The target was a TlpA family protein disulfide reductase from Chloroflexota, possibly one domain of a larger protein.

Target sequence: MPAPQQGFLAPDFELQSTTGETIKLSDLRGQAVLINLWATWCPPCRAEMPAIEKVYKEYKDDGLVVLAVNMTYQDAQSDIAPFVGEYELTFPILLDRSGSVGTAYQLRSLPSSFFVDRNGIINEVVIGGPMAEALLRTRVEEILK

Starting minibinder, 65 residues: EILRQEKDGLTVELIGDTFYFFVNGLQFPMTIEQMLEWKDLPKPEKTEELFALAFKLYKEARGEQ

Backbone model:
């Protein structure tokens, strides 16, 4: 049974990216996935983005996917592109326009990060941020095993 | 002790070494150390300077100067 908790299958979702692609979490089985729930107005979300981008670029060829799910239902969509440009982000930015992913993941605090292994099981949940690069690296290496 | 300030619809609380920002039913915690390290700043001597930094970081994240 899916639940947004360690040891459970990550709740599935299908969202449109800022580039128009549709991405479904369950289609990514076989890859390690970092799900990051964020908003442009969230200072600790902004503070951790450089570390996330660095780790993504380091591990993407080993099978790491980063899905940065924007809380679009609580954000100004026009602020997303400037944010992406400011931090030079290269991982997918997904748009939770309806709030359904925030609800499914029981979001109460930003940022919230879910480290999903190659079988779709949540290995670790980190509530709050900014995540340090060392923590990110350790958790990412674990889900890539 | 909980120190609290409200400004322009943002509530910010300092509990121990951690600031809690409350916006639209969501919160985002950030320790004093995390804030200072993020901006590479020395720790100010006065608590009101810490709150001023917290509000400034939020305004910058919102694109408000």
């Amino acid at each position: 049974m899916p639940a947004p908790q360690q040891g459970f299958l990550a709740p599935d979702f299908e969202l449109q990216s800022t580039t128009g692609e549709t991405i479904k979490l369950s289609d990514l089985r076989g890859q390690a996935v970092l799900i990051n729930l964020w908003a442009t107005w969230c200072p600790p979300c902004r503070a951790e983005m450089p570390a996330i981008e660095k780790v993504y670029k380091e591990y993407k060829d080993d099978g790491l996917v980063v899905l940065a799910v924007n809380m679009t239902y609580q954000d100004a969509q026009s602020d997303i592109a400037p944010f992406v440009g400011e931090y030079e982000l290269t991982f997918p930015i997904l748009l939770d326009r309806s709030g359904s992913v925030g609800t499914a993941y029981q979001l109460r605090s930003l940022p919230s990060s879910f480290f999903v292994d190659r079988n779709g099981i949540i290995n670790e949940v980190v509530i709050g941020g900014p995540m340090a690069e060392a923590l990110l690296r350790t958790r990412v290496e674990e889900i890539l095993k | 002790e909980i120190l609290r300030q409200e400004k322009d619809g943002l509530t910010v609380e300092l509990i121990g070494d951690t600031f809690y920002f409350f916006v639209n039913g969501l919160q985002f915690p950030m320790t004093i150390e995390q804030m200072l390290e993020w901006k590479d700043l020395p720790k100010p001597e006065k608590t009101e300077e810490l709150f001023a930094l917290a509000f400034k970081l939020y305004k910058e994240a919102r694109g408000e100067q």

The site comprised the target's T40–W41–C42 loop, the adjoining helix with P43, P44, R46 and A47, the loop from L107 to L110, and nearby M71, Y73, Q74, D79 and P130. All structures and binding outcomes here were computed, not measured. The starting design, which could not be placed reliably on the target, was the first parent, meaning the best design so far.

## Trial 1

N24->A + F28->G + W38->M + R62->K gave a weaker predicted binder than the parent. The mutations removed aromatic side chains from strand 4 and helix 1 and altered a loop and helix 2. Neither design docked convincingly, so contacts offered no explanation.

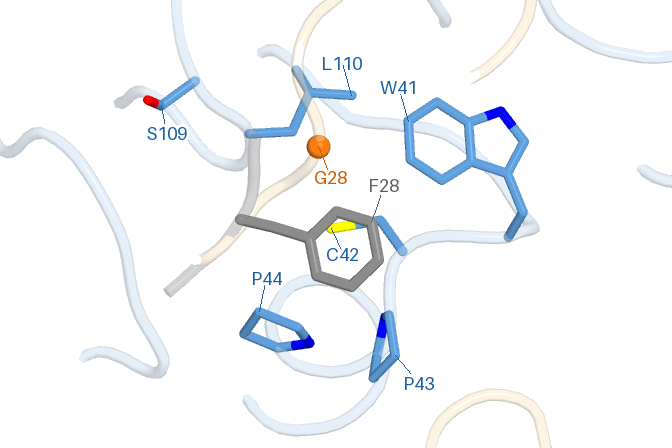
Binder F28->G near target W41, P43 and P44, with the old side chain gray, the new one orange and target residues blue. These views use one predicted model apiece and draw its polar contacts as dashes; the discussion ignores those that don't recur across predictions.

## Trial 2

After N24->H + W38->E + A61->N, modelled binding moved neither up nor down. This variant did find a pose, with loop residue H24 against target W41 and Q74, N61 of helix 2 against target P43, and E38 making no lasting contact. The parent stayed.

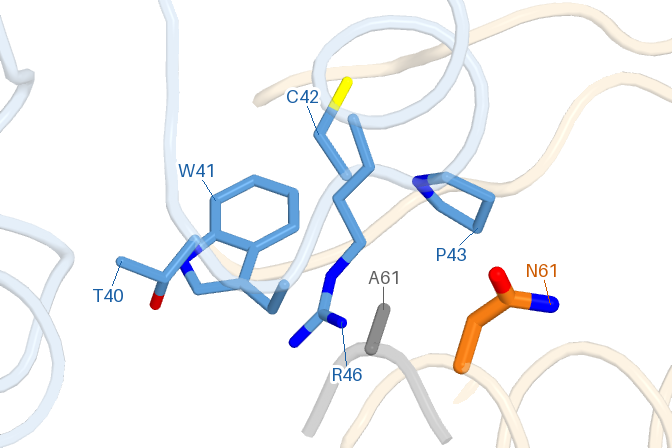
Binder A61->N near target W41, P43 and R46.

## Trial 3

The predicted effect of L26->F + Q27->M + E60->L was reduced binding. Two mutations lay in strand 4 and one in helix 2. All added hydrophobicity, but without a reliable pose the cause remained open.

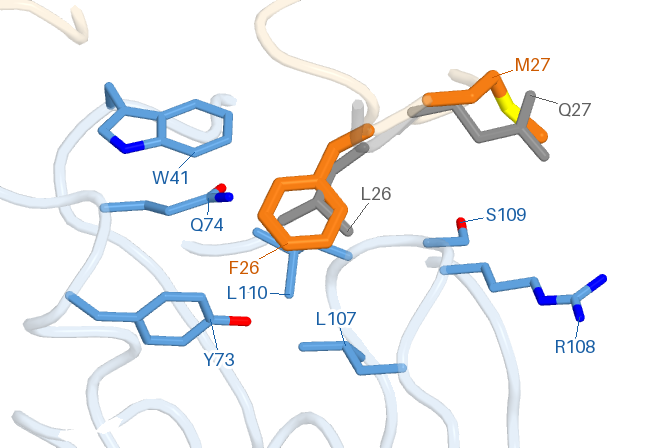
Binder L26->F + Q27->M near target W41, Q74 and L107–L110.

## Trial 4

Introducing V23->A raised predicted binding. The binder now had a defined pose, with A23 on strand 3 just grazing target W41. Removing valine's two methyl groups may have made room for the indole ring. This became the parent.

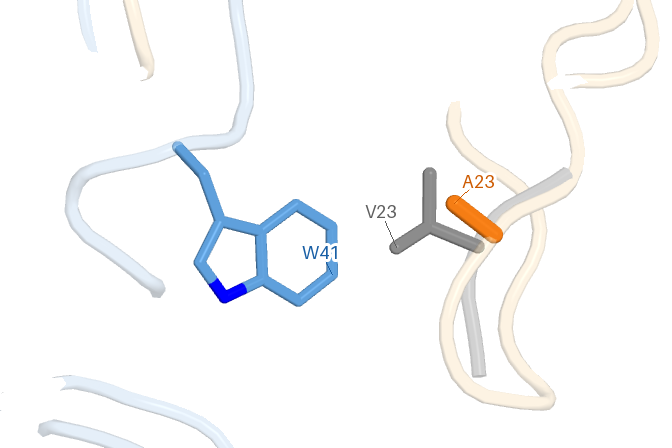
Binder V23->A beside target W41.

## Trial 5

Against the parent, N24->G + P42->K won by a wide predicted margin and was carried forward. Loop residue N24 had packed against target W41 and Q74, with a backbone hydrogen bond to Q74; glycine only brushed Q74. In another loop, K42 just reached target R46, where proline had made no steady contact.

The pose also shifted. Binder A23 settled against target W41, and binder L26 gained target M71 and Q74. Binder Q27 lost a backbone hydrogen bond to target S109, while binder F28 and M30 left target L110 and P130, respectively. Glycine's flexibility may have allowed a better seating, though the two mutations were not separated.

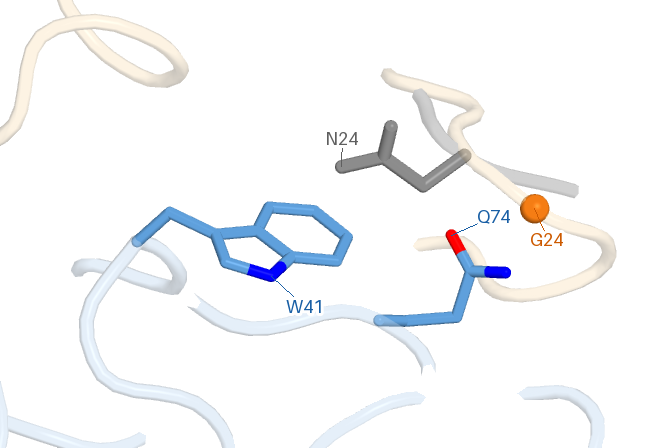
Binder N24->G beside target W41 and Q74.

## Trial 6

G24->Y + G25->Y + L26->M + M30->V made a much weaker predicted binder, with no reliable pose. The loop glycines had lain lightly against target Q74, L107 and R108. On strand 4, L26 had nestled among target W41, M71, Q74, L107, R108 and L110, and M30 had covered target P43 and P44. Two tyrosines plausibly crowded the loop, although either strand mutation could also have hurt.

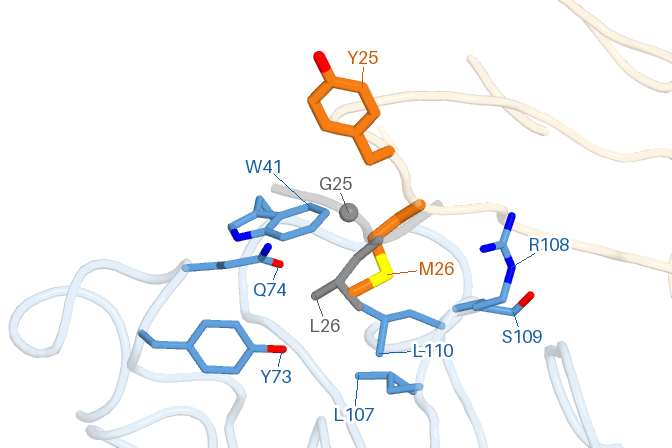
Binder G25->Y + L26->M near target W41, Q74 and L107–L110.

## Trial 7

With M30->A + K43->Q, modelled binding fell sharply, and the pose was lost. Loop residue K43 had made no steady contact, whereas M30 had rested on target P43 and P44. Losing methionine's nonpolar cover over those rings seemed the likelier cause.

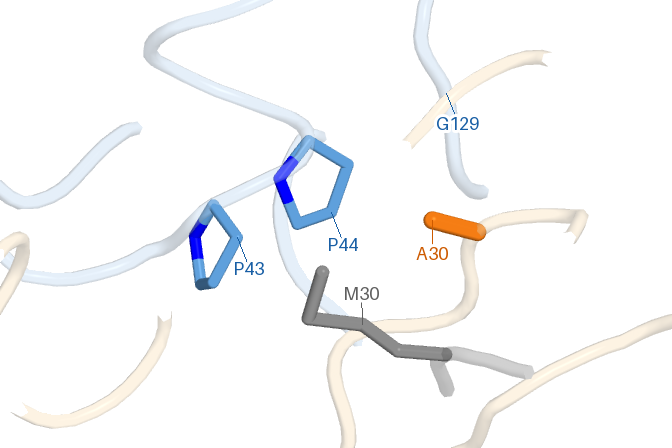
Binder M30->A near target P43, P44 and G129.

## Trial 8

G24->Y + F28->W + L50->Y greatly reduced predicted binding and left no dependable pose. On strand 4, F28 had packed along target W41, C42, P43 and P44. L50 of helix 2 had also met target W41, and G24 had skimmed target Q74. Three larger side chains may have overfilled this region.

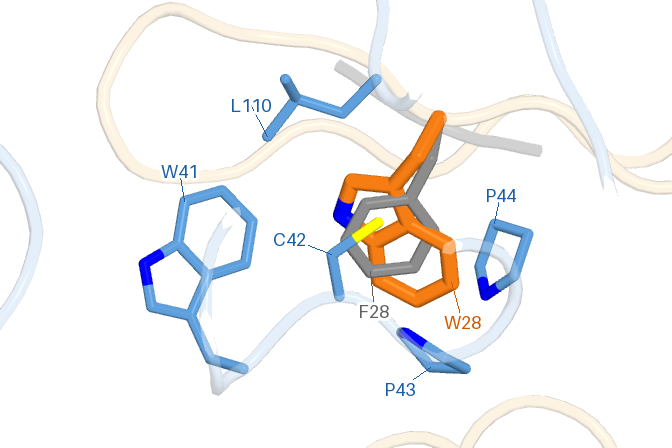
Binder F28->W near target W41–P44 and L110.

## Trial 9

Introducing Q27->M + M35->F + E49->R raised predicted binding and gave the next parent. Binder residue 27 lost its side-chain hydrogen bond and packing with target S109 but kept its backbone-to-backbone bonds with target R108 and L110, suggesting that strand pairing was what mattered there. Helix positions 35 and 49 had no steady contact before or after, and binder W38 exchanged target R46 for P44. The contacts did not clearly explain the gain.

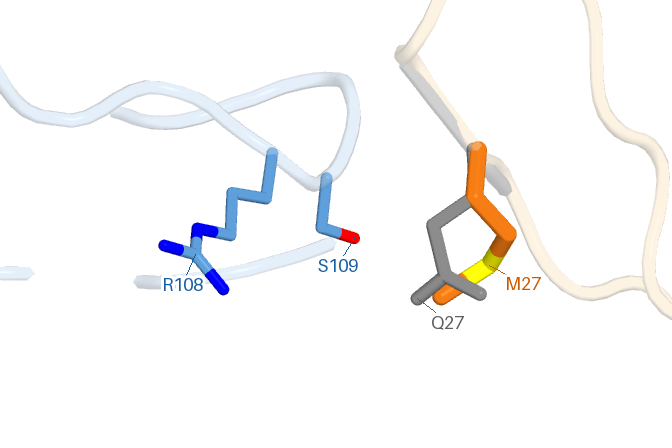
Binder Q27->M beside target R108 and S109.

## Trial 10

A23->L + F28->W + K42->Y lost heavily to the parent in predicted binding, and no longer docked reliably. Binder A23 and F28 had both lain against target W41, so enlarging them may have crowded its ring. Binder K42 had only grazed target R46.

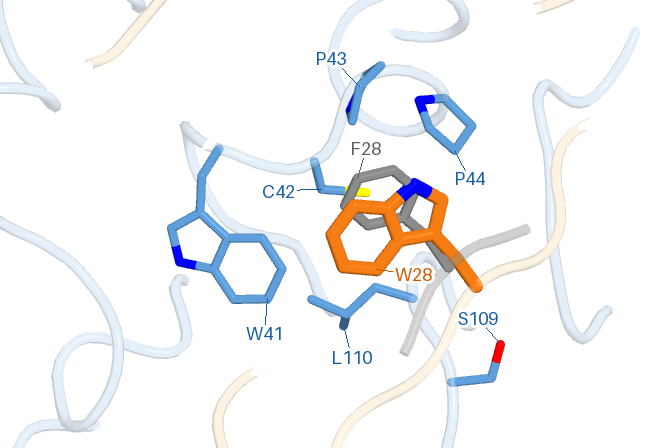
Binder F28->W near target W41–P44, S109 and L110.

## Trial 11

L41->E + K43->Q + A61->R was predicted to bind about as well as the parent, which was retained. Unlike lysine, Q43 hydrogen-bonded to target R46, a reasonable partner for a neutral amide. Binder positions 41, in the loop, and 61, in helix 2, still made no steady contact. Glutamine's acceptability here also pointed toward M30->A as the problem in trial 7.

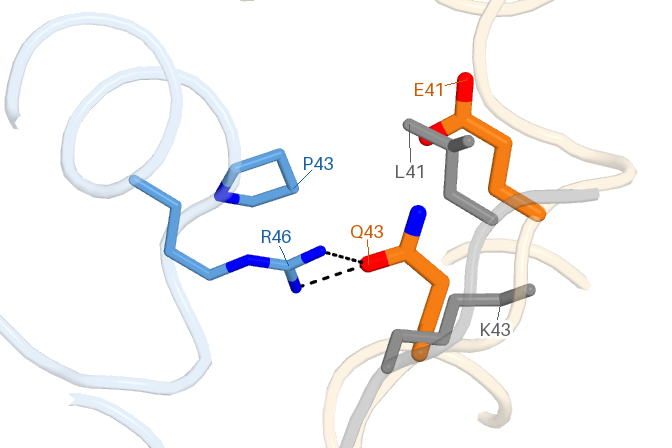
Binder L41->E + K43->Q near target P43 and R46.

## Trial 12

After M27->F + F28->M + P44->A, modelled binding dropped steeply. Binder F27 kept the strand pairing and added packing on target R108 and S109, plus a backbone bond to S109. M28 retained phenylalanine's partners and added target L110, while binder loop residue 44 switched from target T40 to W41. Binder L26 lost target M71, but other contacts appeared, so the contacts alone did not account for the drop. Flexible methionine may have fitted less well than a flat ring.

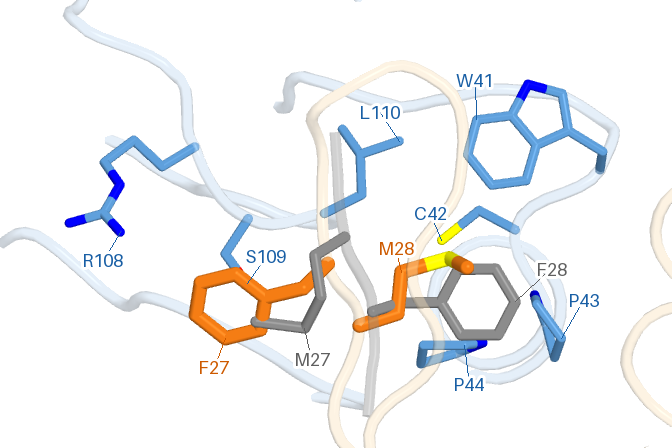
Binder M27->F + F28->M near target W41–P44 and R108–L110.

## Trial 13

Predicted binding with A23->L + M30->F + K46->R was far below the parent's, with no trustworthy pose. K46 of helix 2 had lain along target W41 and hydrogen-bonded to the backbone of target Q74. Binder A23 had also touched target W41, and M30 target P43. All three replacements were bulkier, and any might have disturbed the fit.

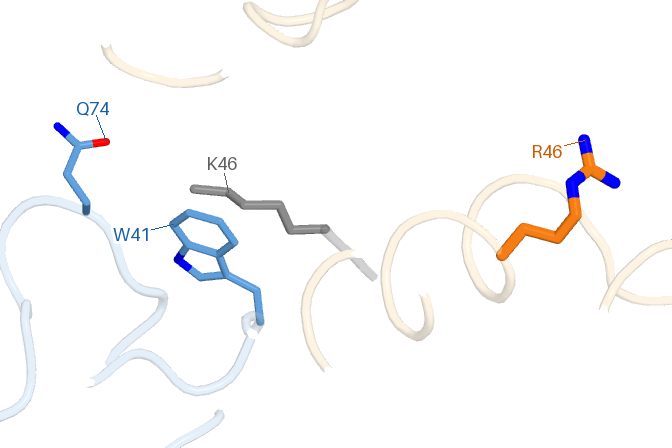
Binder K46->R, laid onto the parent's pose, beside target W41 and Q74.

## Trial 14

Introducing P29->K + L41->E + K43->Q + E60->R improved predicted binding, and all four were kept. On strand 4, P29 had brushed target P44, S109 and L110; lysine brushed only P44. Binder Q43 again bonded to target R46, binder G24 gained a backbone hydrogen bond to target Q74, and positions 41 and 60 made no steady contact. Because the mutations at 41 and 43 had been part of a tie in trial 11, the other two were plausible contributors. Removing proline may have eased the strand's geometry.

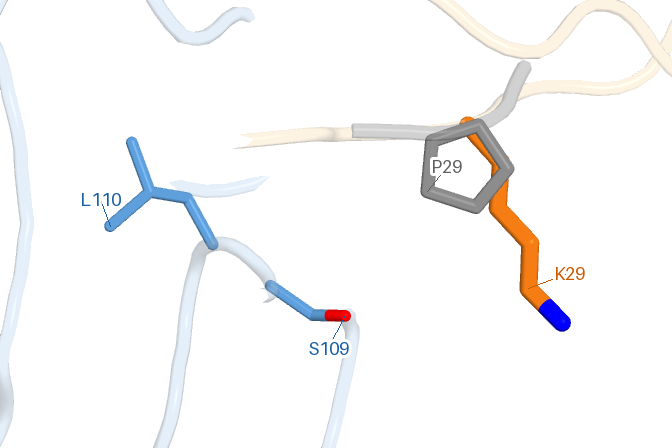
Binder P29->K near target S109 and L110.

## Trial 15

Against the parent, G25->W + F28->W lost by a large predicted margin. Binder W28 met the same target residues as phenylalanine, W41 through P44 and L110. W25 grazed target Q74 as well as R108, but neighbouring G24 lost its bond to Q74. The added bulk may have distorted the loop or worsened the fit at 28.

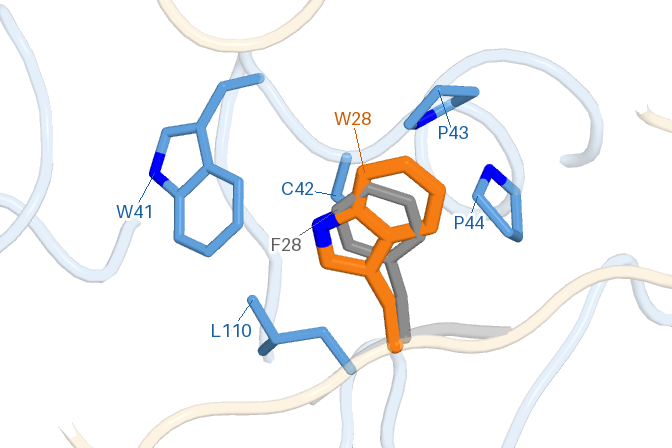
Binder F28->W against target W41–P44 and L110.

## Trial 16

W38->V gave an essentially equal predicted binder, and the parent stayed. Tryptophan on helix 1 had packed against target P43, P44 and A47, whereas valine made no steady contact. That packing apparently contributed little.

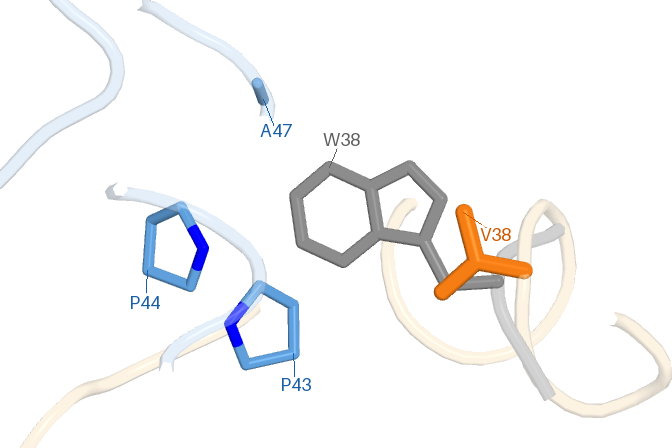
Binder W38->V near target P43, P44 and A47.

## Trial 17

With Q43->K + L50->D, modelled binding went down. Lysine gave up the hydrogen bond to target R46, though binder K42 gained one through the backbone. Aspartate lost leucine's packing on target W41. Binder A23 and P44 also left that ring, and binder K46 lost its bond to target Q74. Since earlier parents had carried K43, a charge beside the indole seemed the likelier cause.

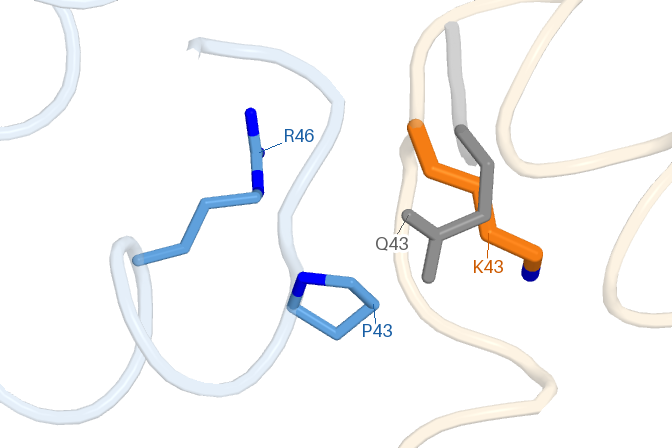
Binder Q43->K near target P43 and R46.

## Trial 18

G25->R + F28->L + P44->S + K46->R greatly reduced predicted binding. Binder L28 lost target P43 and L110, while R25, S44 and R46 kept their predecessors' contacts. Binder G24 lost its bond to target Q74 and binder L50 left target W41, against gains at target S109 and P130. Poorer coverage by leucine may have contributed, but it was not tested alone.

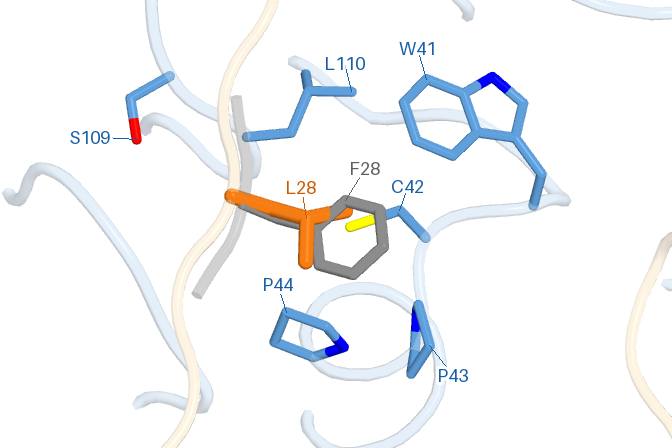
Binder F28->L near target W41–P44, S109 and L110.

## The final design and the target's preferences

The best design came from trial 14 and combined the mutations of trials 4, 5, 9 and 14. It had a confidently modelled interface and far better predicted binding than the start.

Final sequence: EILRQEKDGLTVELIGDTFYFFAGGLMFKMTIEQFLEWKDEKQPEKTERLFALAFKLYKRARGEQ

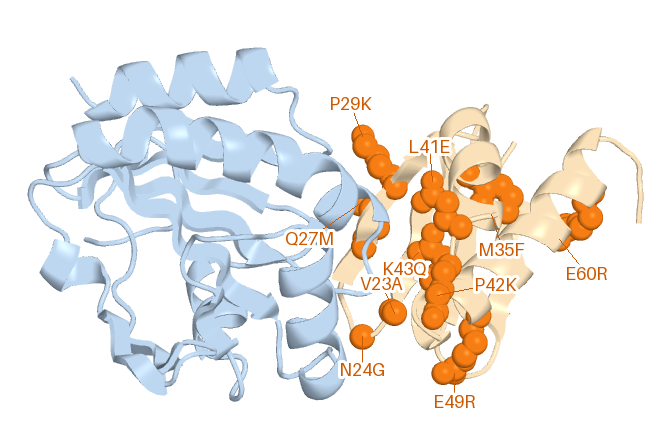
The final complex, with the target pale blue, the binder pale orange and side chains differing from the start as orange spheres.

The predictions favored a close, largely nonpolar enclosure of target W41 by binder A23, L26, F28, P44, K46 and L50. Position 23 did best small, and the loop at 24 and 25 did best as glycines. Binder L26 reached across to target M71, L107 and L110, while residue 27 paired its backbone with target R108 and L110 without needing a polar side chain. Binder F28, M30, T47 and F51 covered target P43. Hydrogen bonds ran from binder G24 and K46 to target Q74, from binder T47 to the backbone of target W41, and from binder Q43 to target R46, although that last bond showed no clear benefit of its own. Binder W38 appeared dispensable.

The predictions disfavored bulk at binder positions 23 to 25, aspartate at 50, arginine at 46, and every replacement tried for F28 or M30. Those changes all came alongside other mutations, so the individual warnings remain inferences. Overall, a snug fit around target W41 and P43 was favored over larger side chains or additional contacts.